Nanobody design against the SufBD protein from Bacillota

Target, SufBD (possibly a single domain): MMNDIMKVLRDKDDKKAYAMLKEIIAKSATSEEYYSYFDDFSELMNAKNSYVRIRGFTLCCAQARWDERGKLKNILPGILAQLHDDKPSIRTACLH

Starting nanobody, numbered sequentially along the chain: QVQLQESGGGLVQAGGSLRLSCAASGSISNIIFMGWYRQAPGKEREQVAGILVRRVIDYADSVKGRFTISRDNDTVYLQMNSLKPEDTAVYYCAAIRLILGPRDNLPGYWGQGTQVTVSS

All structures and binding effects here come from computation rather than experiment.

The first trial puts lysine in place of the nanobody's Asn105, a CDR3 residue that grazes target Ile54. For this variant, predicted affinity improves, and it becomes the parent for the next trial. Lys105 has no lasting contact with the target, so the contacts do not explain the gain.

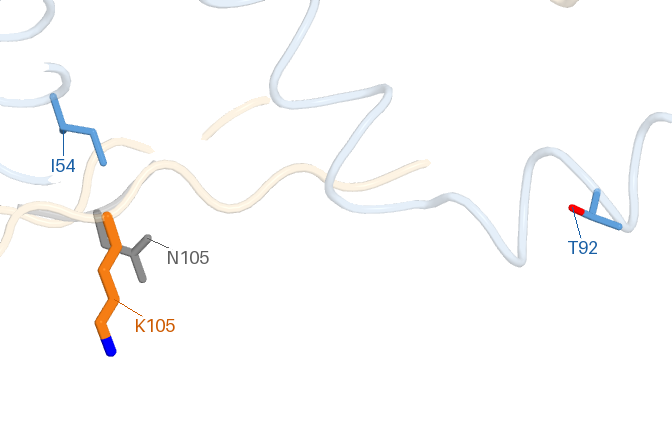
Lysine (orange) in place of Asn105 (gray), with target Ile54 and Thr92 (blue). Throughout, dashed lines are the polar contacts of just the one model drawn; the text follows the consensus of the predictions, so the two can differ.

Next come threonine in place of Ile57 in CDR2 and proline in place of Gly108 in CDR3, which brush target Lys73 and Leu83 respectively. Relative to the parent, modelled binding deteriorates sharply, and both are dropped. Pro108 rests on Leu83, but the nanobody shifts and CDR2 loses contacts with target Cys61 and Ala64. Proline may restrict the backbone unfavorably, though neither replacement is isolated.

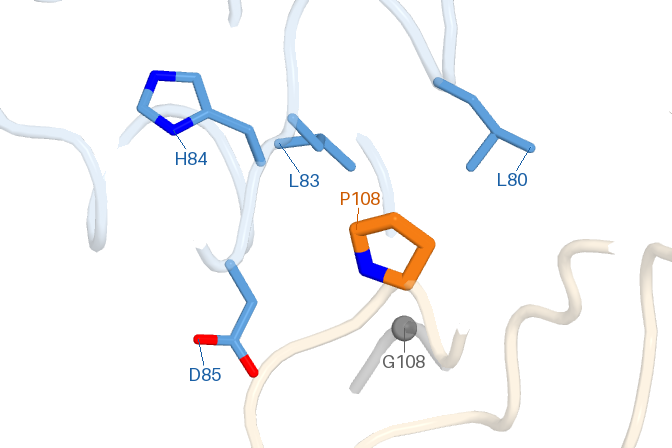
Proline in place of Gly108 near target Leu83 and His84, with the parent overlaid on the new pose.

CDR2 takes serine in place of Arg55, which hydrogen-bonds to the backbone of target Ala64, and isoleucine in place of Asp58, which lies against target Lys73. The bottom line is little change in predicted binding, so the parent stays. Ser55 only skims Ala64, while Ile58 meets target Leu76. Either the old contacts matter little or the new hydrophobic one compensates.

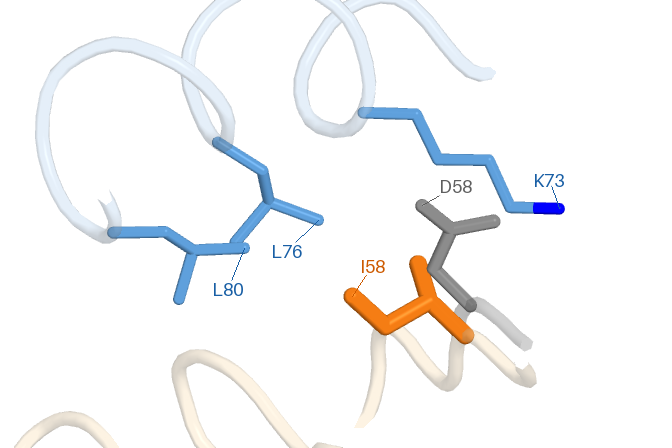
Isoleucine in place of Asp58, with target Lys73, Leu76 and Leu80.

Arginine in place of Val53 in CDR2 is paired with alanine in place of Leu106 in CDR3. The valine sits against target Cys61 and Ala64, the leucine against target Ile54 and Phe57. Predicted affinity goes far down, and the pair is discarded. No reliable bound arrangement emerges. Arginine may fit poorly in a small nonpolar site, and alanine would cover less hydrophobic surface.

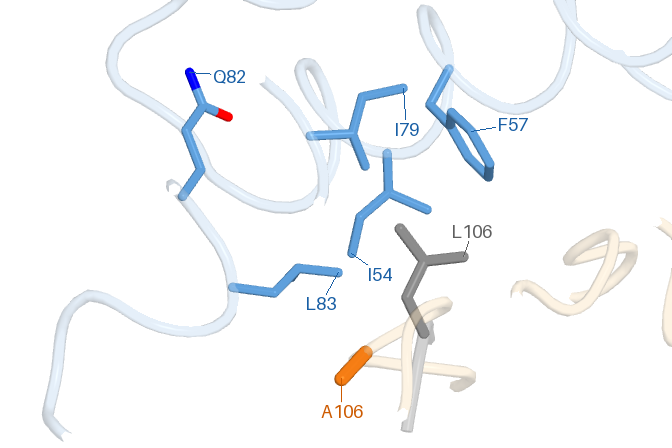
Alanine in place of Leu106, with target Ile54 and Phe57.

CDR3 receives histidine in place of Pro102, which contacts target Asp14 and Tyr18, and asparagine in place of Pro107, which has no consistent partner. Computed affinity declines, so both prolines stay. His102 keeps only Tyr18, Asn107 grazes target Thr92, and several contacts elsewhere lapse, although nanobody Arg103 gains a hydrogen bond to target Tyr51. Removing both prolines may loosen the loop.

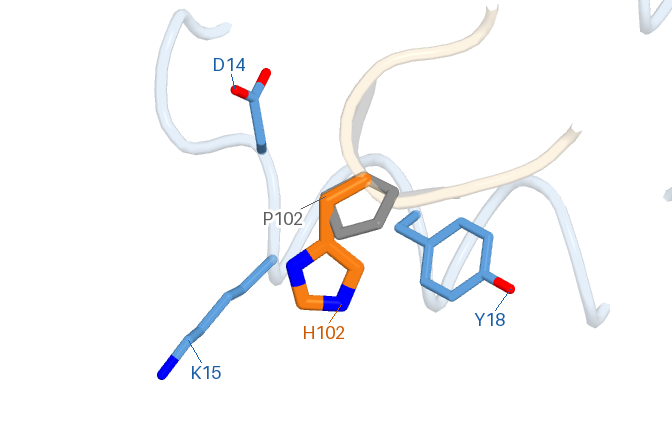
Histidine in place of Pro102, with target Asp14, Lys15 and Tyr18.

The next trial combines tryptophan in place of Leu52, lysine in place of Asp58 and phenylalanine in place of Leu100. In CDR2, Leu52 nestles among target Phe57, Cys61, Ile75 and Leu76, and Asp58 meets target Lys73; in CDR3, Leu100 touches target Ile25. Against the parent, predicted binding deteriorates greatly, and none is kept. The variant cannot be placed with confidence. Crowding by the rings and repulsion between the lysines are both plausible.

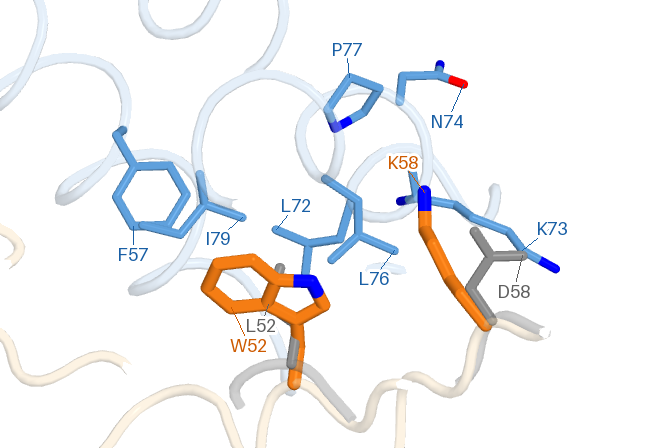
Tryptophan in place of Leu52 and lysine in place of Asp58, overlaid on the parent's pose near target Phe57, Lys73 and Leu76.

Tryptophan in place of Phe33 in CDR1 comes with asparagine in place of Gly101 and threonine in place of Arg103 in CDR3. Phe33 covers target Leu76, Leu80 and Leu83, Gly101 skims target Tyr18, and Arg103 forms a salt bridge with target Asp14. On balance, modelled binding is essentially unaffected, and the parent stands. In a shifted pose, Trp33 retains Leu80 and Leu83, and Thr103 leans on Tyr18. The salt bridge appears dispensable in this combination.

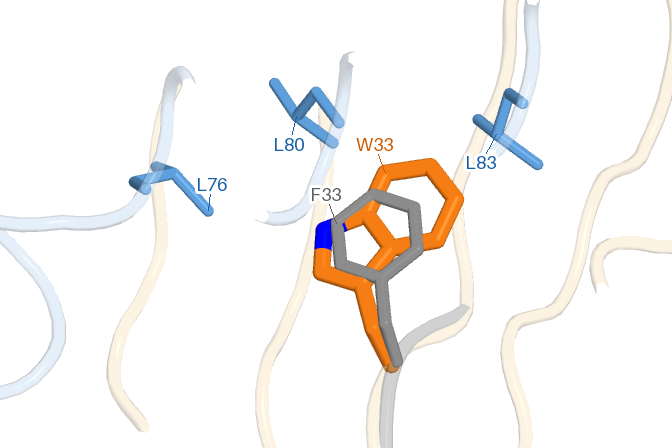
Tryptophan in place of Phe33 near target Leu76, Leu80 and Leu83, with the parent overlaid on the new pose.

Glutamate in place of Asp58 lengthens the acidic side chain beside target Lys73. Predicted affinity stays about the same, and aspartate is retained. Glu58 lies against target Leu76 instead, while nanobody Phe33 loses target Leu83, apparently an even trade.

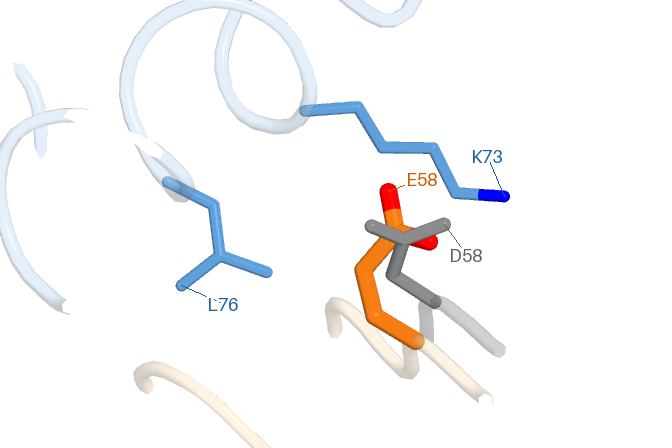
Glutamate in place of Asp58, with target Lys73 and Leu76.

Tryptophan in place of Ile57, which brushes target Lys73, accompanies asparagine in place of Leu98, a CDR3 residue resting on target Thr58. For this variant, computed affinity declines steeply, and it is set aside. There is no trustworthy complex to inspect, but added bulk in CDR2 or lost nonpolar packing in CDR3 could be responsible.

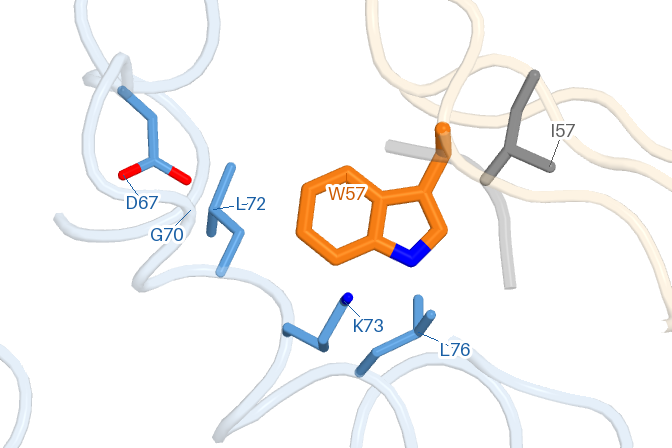
Tryptophan in place of Ile57, with target Leu72, Lys73 and Leu76.

Another trial puts glutamate in place of Phe33, valine in place of Leu100 and leucine in place of Gly108. The old residues respectively cover the target's leucine patch (Leu76, Leu80 and Leu83), touch its Ile25 and graze its Leu83. Relative to the parent, predicted binding is far weaker, and all are dropped. No convincing pose is found. Burying a charge against leucines is a likely cost, though the other replacements may contribute.

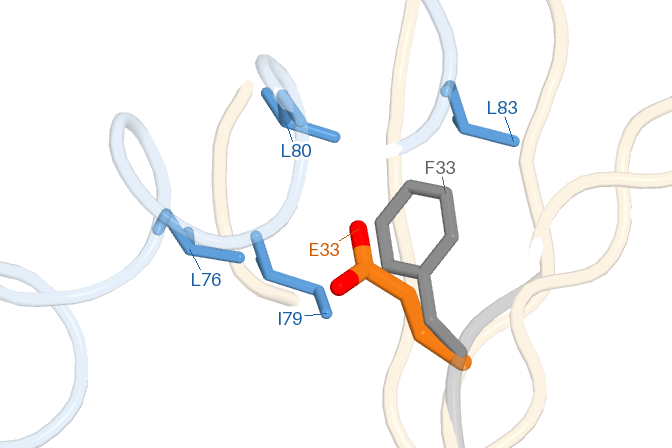
Glutamate in place of Phe33, overlaid on the parent's pose near target Leu76, Leu80 and Leu83.

Serine in place of Leu52 joins proline in place of Leu100 and tyrosine in place of Pro102. The old side chains meet the target around Phe57, at Ile25, and at Asp14 and Tyr18, respectively. The upshot is much poorer predicted binding, so the parent remains. The bound position is uncertain. Serine may leave a hydrophobic site underfilled, and relocating a proline could reshape CDR3.

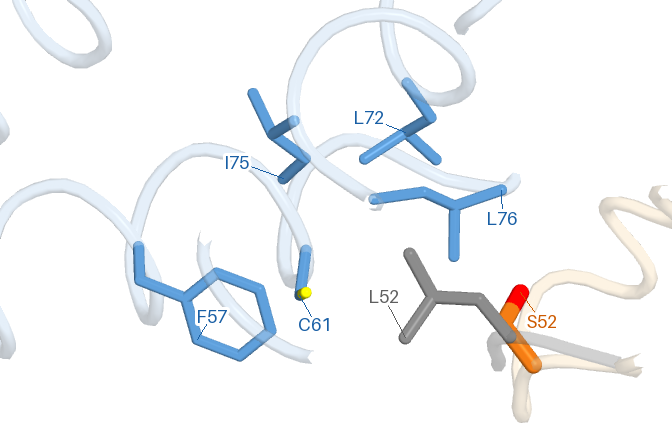
Serine in place of Leu52, overlaid on the parent's pose near target Phe57, Cys61 and Leu76.

Next are arginine in place of Leu52, phenylalanine in place of Asp104 and alanine in place of Leu106. Both leucines contact target Phe57, while Asp104 in CDR3 touches target Ile54 and hydrogen-bonds to target Thr58. Predicted affinity goes down sharply, and the variant is discarded. It has no dependable pose, perhaps because both loops give up hydrophobic contact with the same helix.

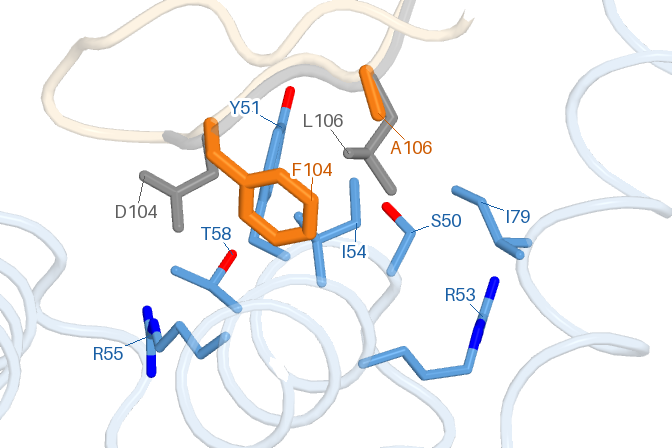
Phenylalanine in place of Asp104 and alanine in place of Leu106, overlaid on the parent's pose near target Tyr51, Ile54 and Thr58.

Tyrosine in place of Phe33 is tried with lysine in place of Arg103 and leucine in place of Pro107. Phe33 covers the leucine patch, Arg103 meets target Asp14 and Tyr51, and Pro107 lacks a regular partner. Modelled affinity improves, making this variant the parent. Tyr33 holds target Leu76 and Leu80, Lys103 preserves the salt bridge, and Leu107 skims target Arg91. Framework Trp110 gains target His84, while nanobody Asp104 loses its hydrogen bond. Keeping the ring and charge may let the interface adjust, but no single replacement can be credited.

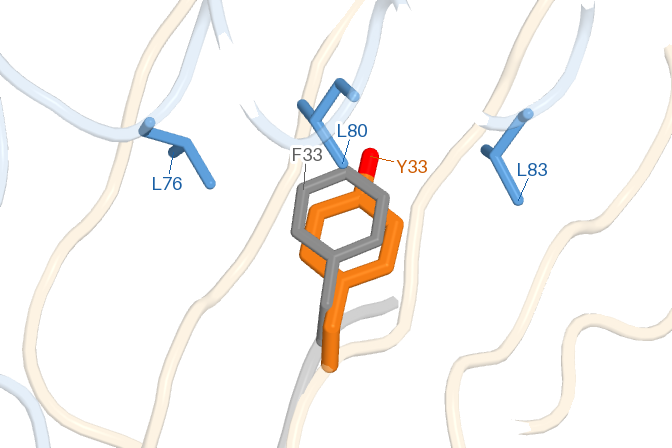
Tyrosine in place of Phe33, with target Leu76, Leu80 and Leu83.

CDR3 then takes threonine in place of Leu106 and leucine in place of Tyr109. Leu106 contacts target Ile54, Phe57 and Ile90 and shares a backbone hydrogen bond with target Arg91; Tyr109 rests on target Ala93. Compared with the parent, computed binding deteriorates, and neither is kept. Thr106 retains Phe57 and hydrogen-bonds to target Gln82, while Leu109 only brushes target Leu83 and Thr92. The new polar bond seems not to repay the lost packing.

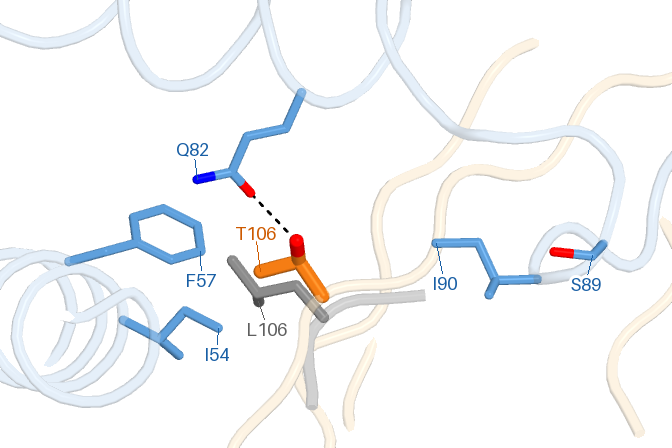
Threonine in place of Leu106, with target Ile54, Phe57, Gln82 and Ile90.

Tyrosine in place of Asp58 brings a ring to the position beside target Lys73. The net result is about the same predicted binding, and the parent stays. Tyr58 lies on target Leu76 and Pro77, and contacts elsewhere are both gained and lost. This position seems to accept quite different side chains without benefit.

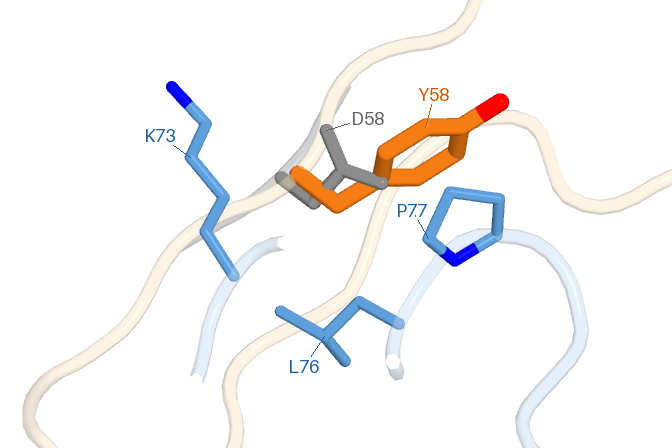
Tyrosine in place of Asp58, with target Lys73, Leu76 and Pro77.

Serine in place of Gly101, which grazes target Tyr18, is paired with proline in place of Asp104, which touches target Ile54. Predicted affinity goes up, and both pass into the parent. Ser101 still only grazes Tyr18, but Pro104 contacts target Tyr51 as well as Ile54, and nanobody Leu100 gains target Thr58. Proline may suit this largely nonpolar surface and steady the loop, although its effect is not separated from serine's.

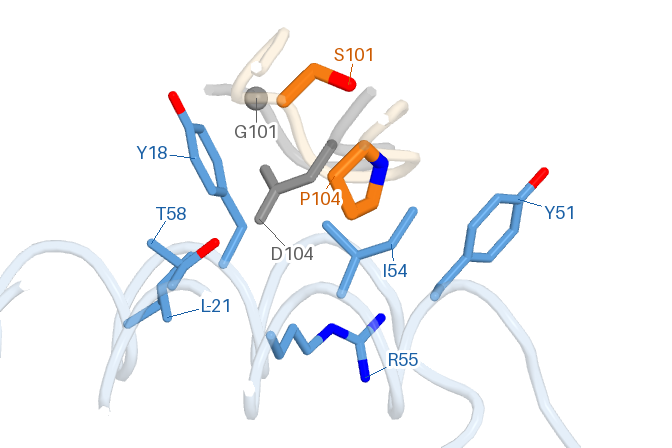
Proline in place of Asp104 and serine in place of Gly101, with target Tyr18, Tyr51, Ile54 and Thr58.

Valine in place of Ile32 in CDR1 comes with threonine in place of Arg55 and glutamate in place of Asp58. On the target, the isoleucine touches Phe57, the arginine Ala64 and Arg65, and the aspartate Lys73. Computed affinity holds roughly steady, leaving the parent in place. Val32 keeps Phe57, Thr55 skims Ala64, and Glu58 moves to target Leu76. A smaller branched side chain appears sufficient at position 32.

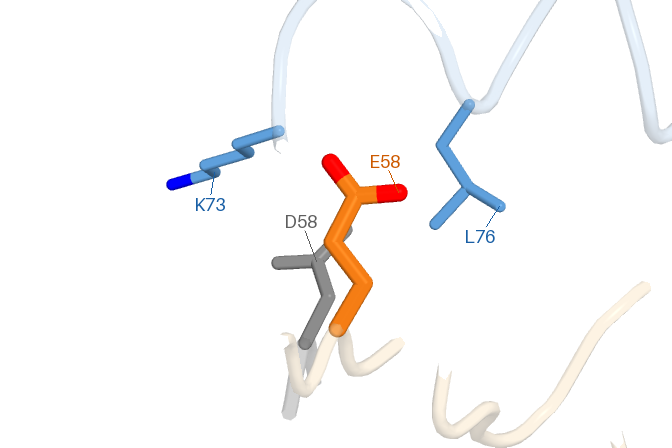
Glutamate in place of Asp58, beside target Lys73 and Leu76.

CDR2 receives threonine in place of both Arg55, which lies along target Ala64 and Arg65, and Ile57, which brushes target Lys73. Relative to the parent, predicted binding is about unchanged, and neither is adopted. Thr55 makes no persistent contact, Thr57 still brushes Lys73, and nanobody Val53 picks up Ala64. Tolerance of Thr57 here suggests that Pro108 was the greater problem in their earlier pairing.

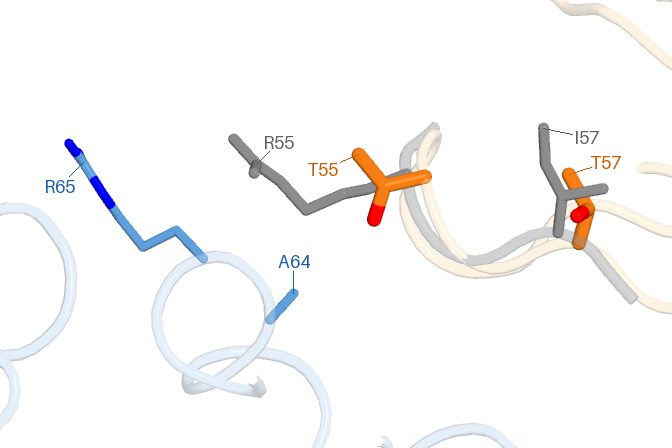
Threonine in place of Arg55 and Ile57, with target Ala64 and Arg65.

Arginine in place of Leu52 is combined with phenylalanine in place of Ala94 and histidine in place of Leu98. Leu52 sits among target Phe57, Cys61 and Leu76, Ala94 at the base of CDR3 grazes target Leu83, and Leu98 meets target Thr58. The bottom line is much poorer modelled binding, and the parent is retained. Phe94 reaches target Leu80 and His84, and His98 hydrogen-bonds to Thr58, but the pose shifts, Arg52 makes only glancing contacts, and neighboring CDR2 contacts are lost. A charge at this hydrophobic site plausibly contributes.

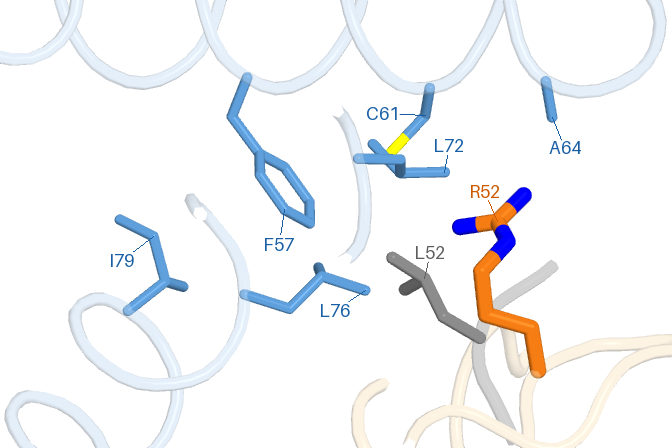
Arginine in place of Leu52, with target Phe57, Cys61, Ala64 and Leu72.

The best design carries Tyr33, Ser101, Lys103, Pro104, Lys105 and Leu107. It is predicted to bind far better than the starting nanobody, with a confidently modelled interface.

Its sequence: QVQLQESGGGLVQAGGSLRLSCAASGSISNIIYMGWYRQAPGKEREQVAGILVRRVIDYADSVKGRFTISRDNDTVYLQMNSLKPEDTAVYYCAAIRLILSPKPKLLGYWGQGTQVTVSS

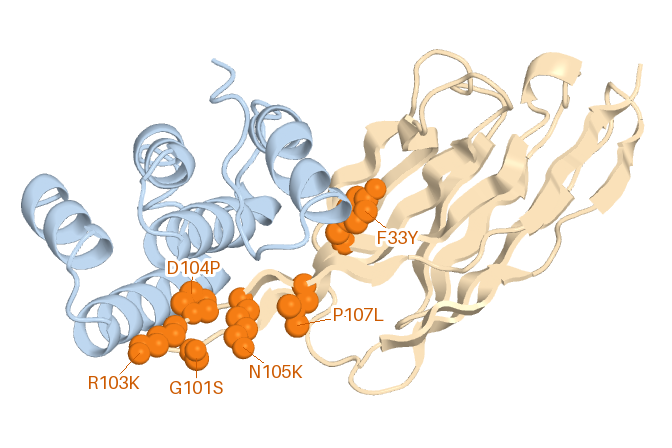
The final complex, with the target pale blue, the nanobody pale orange and side chains that differ from the start as orange spheres.

The predictions favor a binder that covers this target's helices with nonpolar side chains. That means an aromatic ring at nanobody position 33 on the leucine patch, supported by nanobody Tyr37, Ile96 and Trp110 on target Leu83. It also means leucine at 52 and 106 around target Phe57 and at 98 on target Thr58, with compact hydrophobic residues at 32 and 53. In CDR3, the favored combination sets Leu100 on target Thr58, Pro102 on target Tyr18, Lys103 beside target Asp14, and Pro104 against target Tyr51 and Ile54. Nanobody positions 55 and 58 accept several side chains with no predicted gain.

The predictions disfavor charged, small polar or oversized residues at 52, an acid at 33, smaller residues at 106, polar ones at 98, and replacing Leu100 or Gly108. Each of these cautions rests on combined replacements, so the cost of any one remains an inference.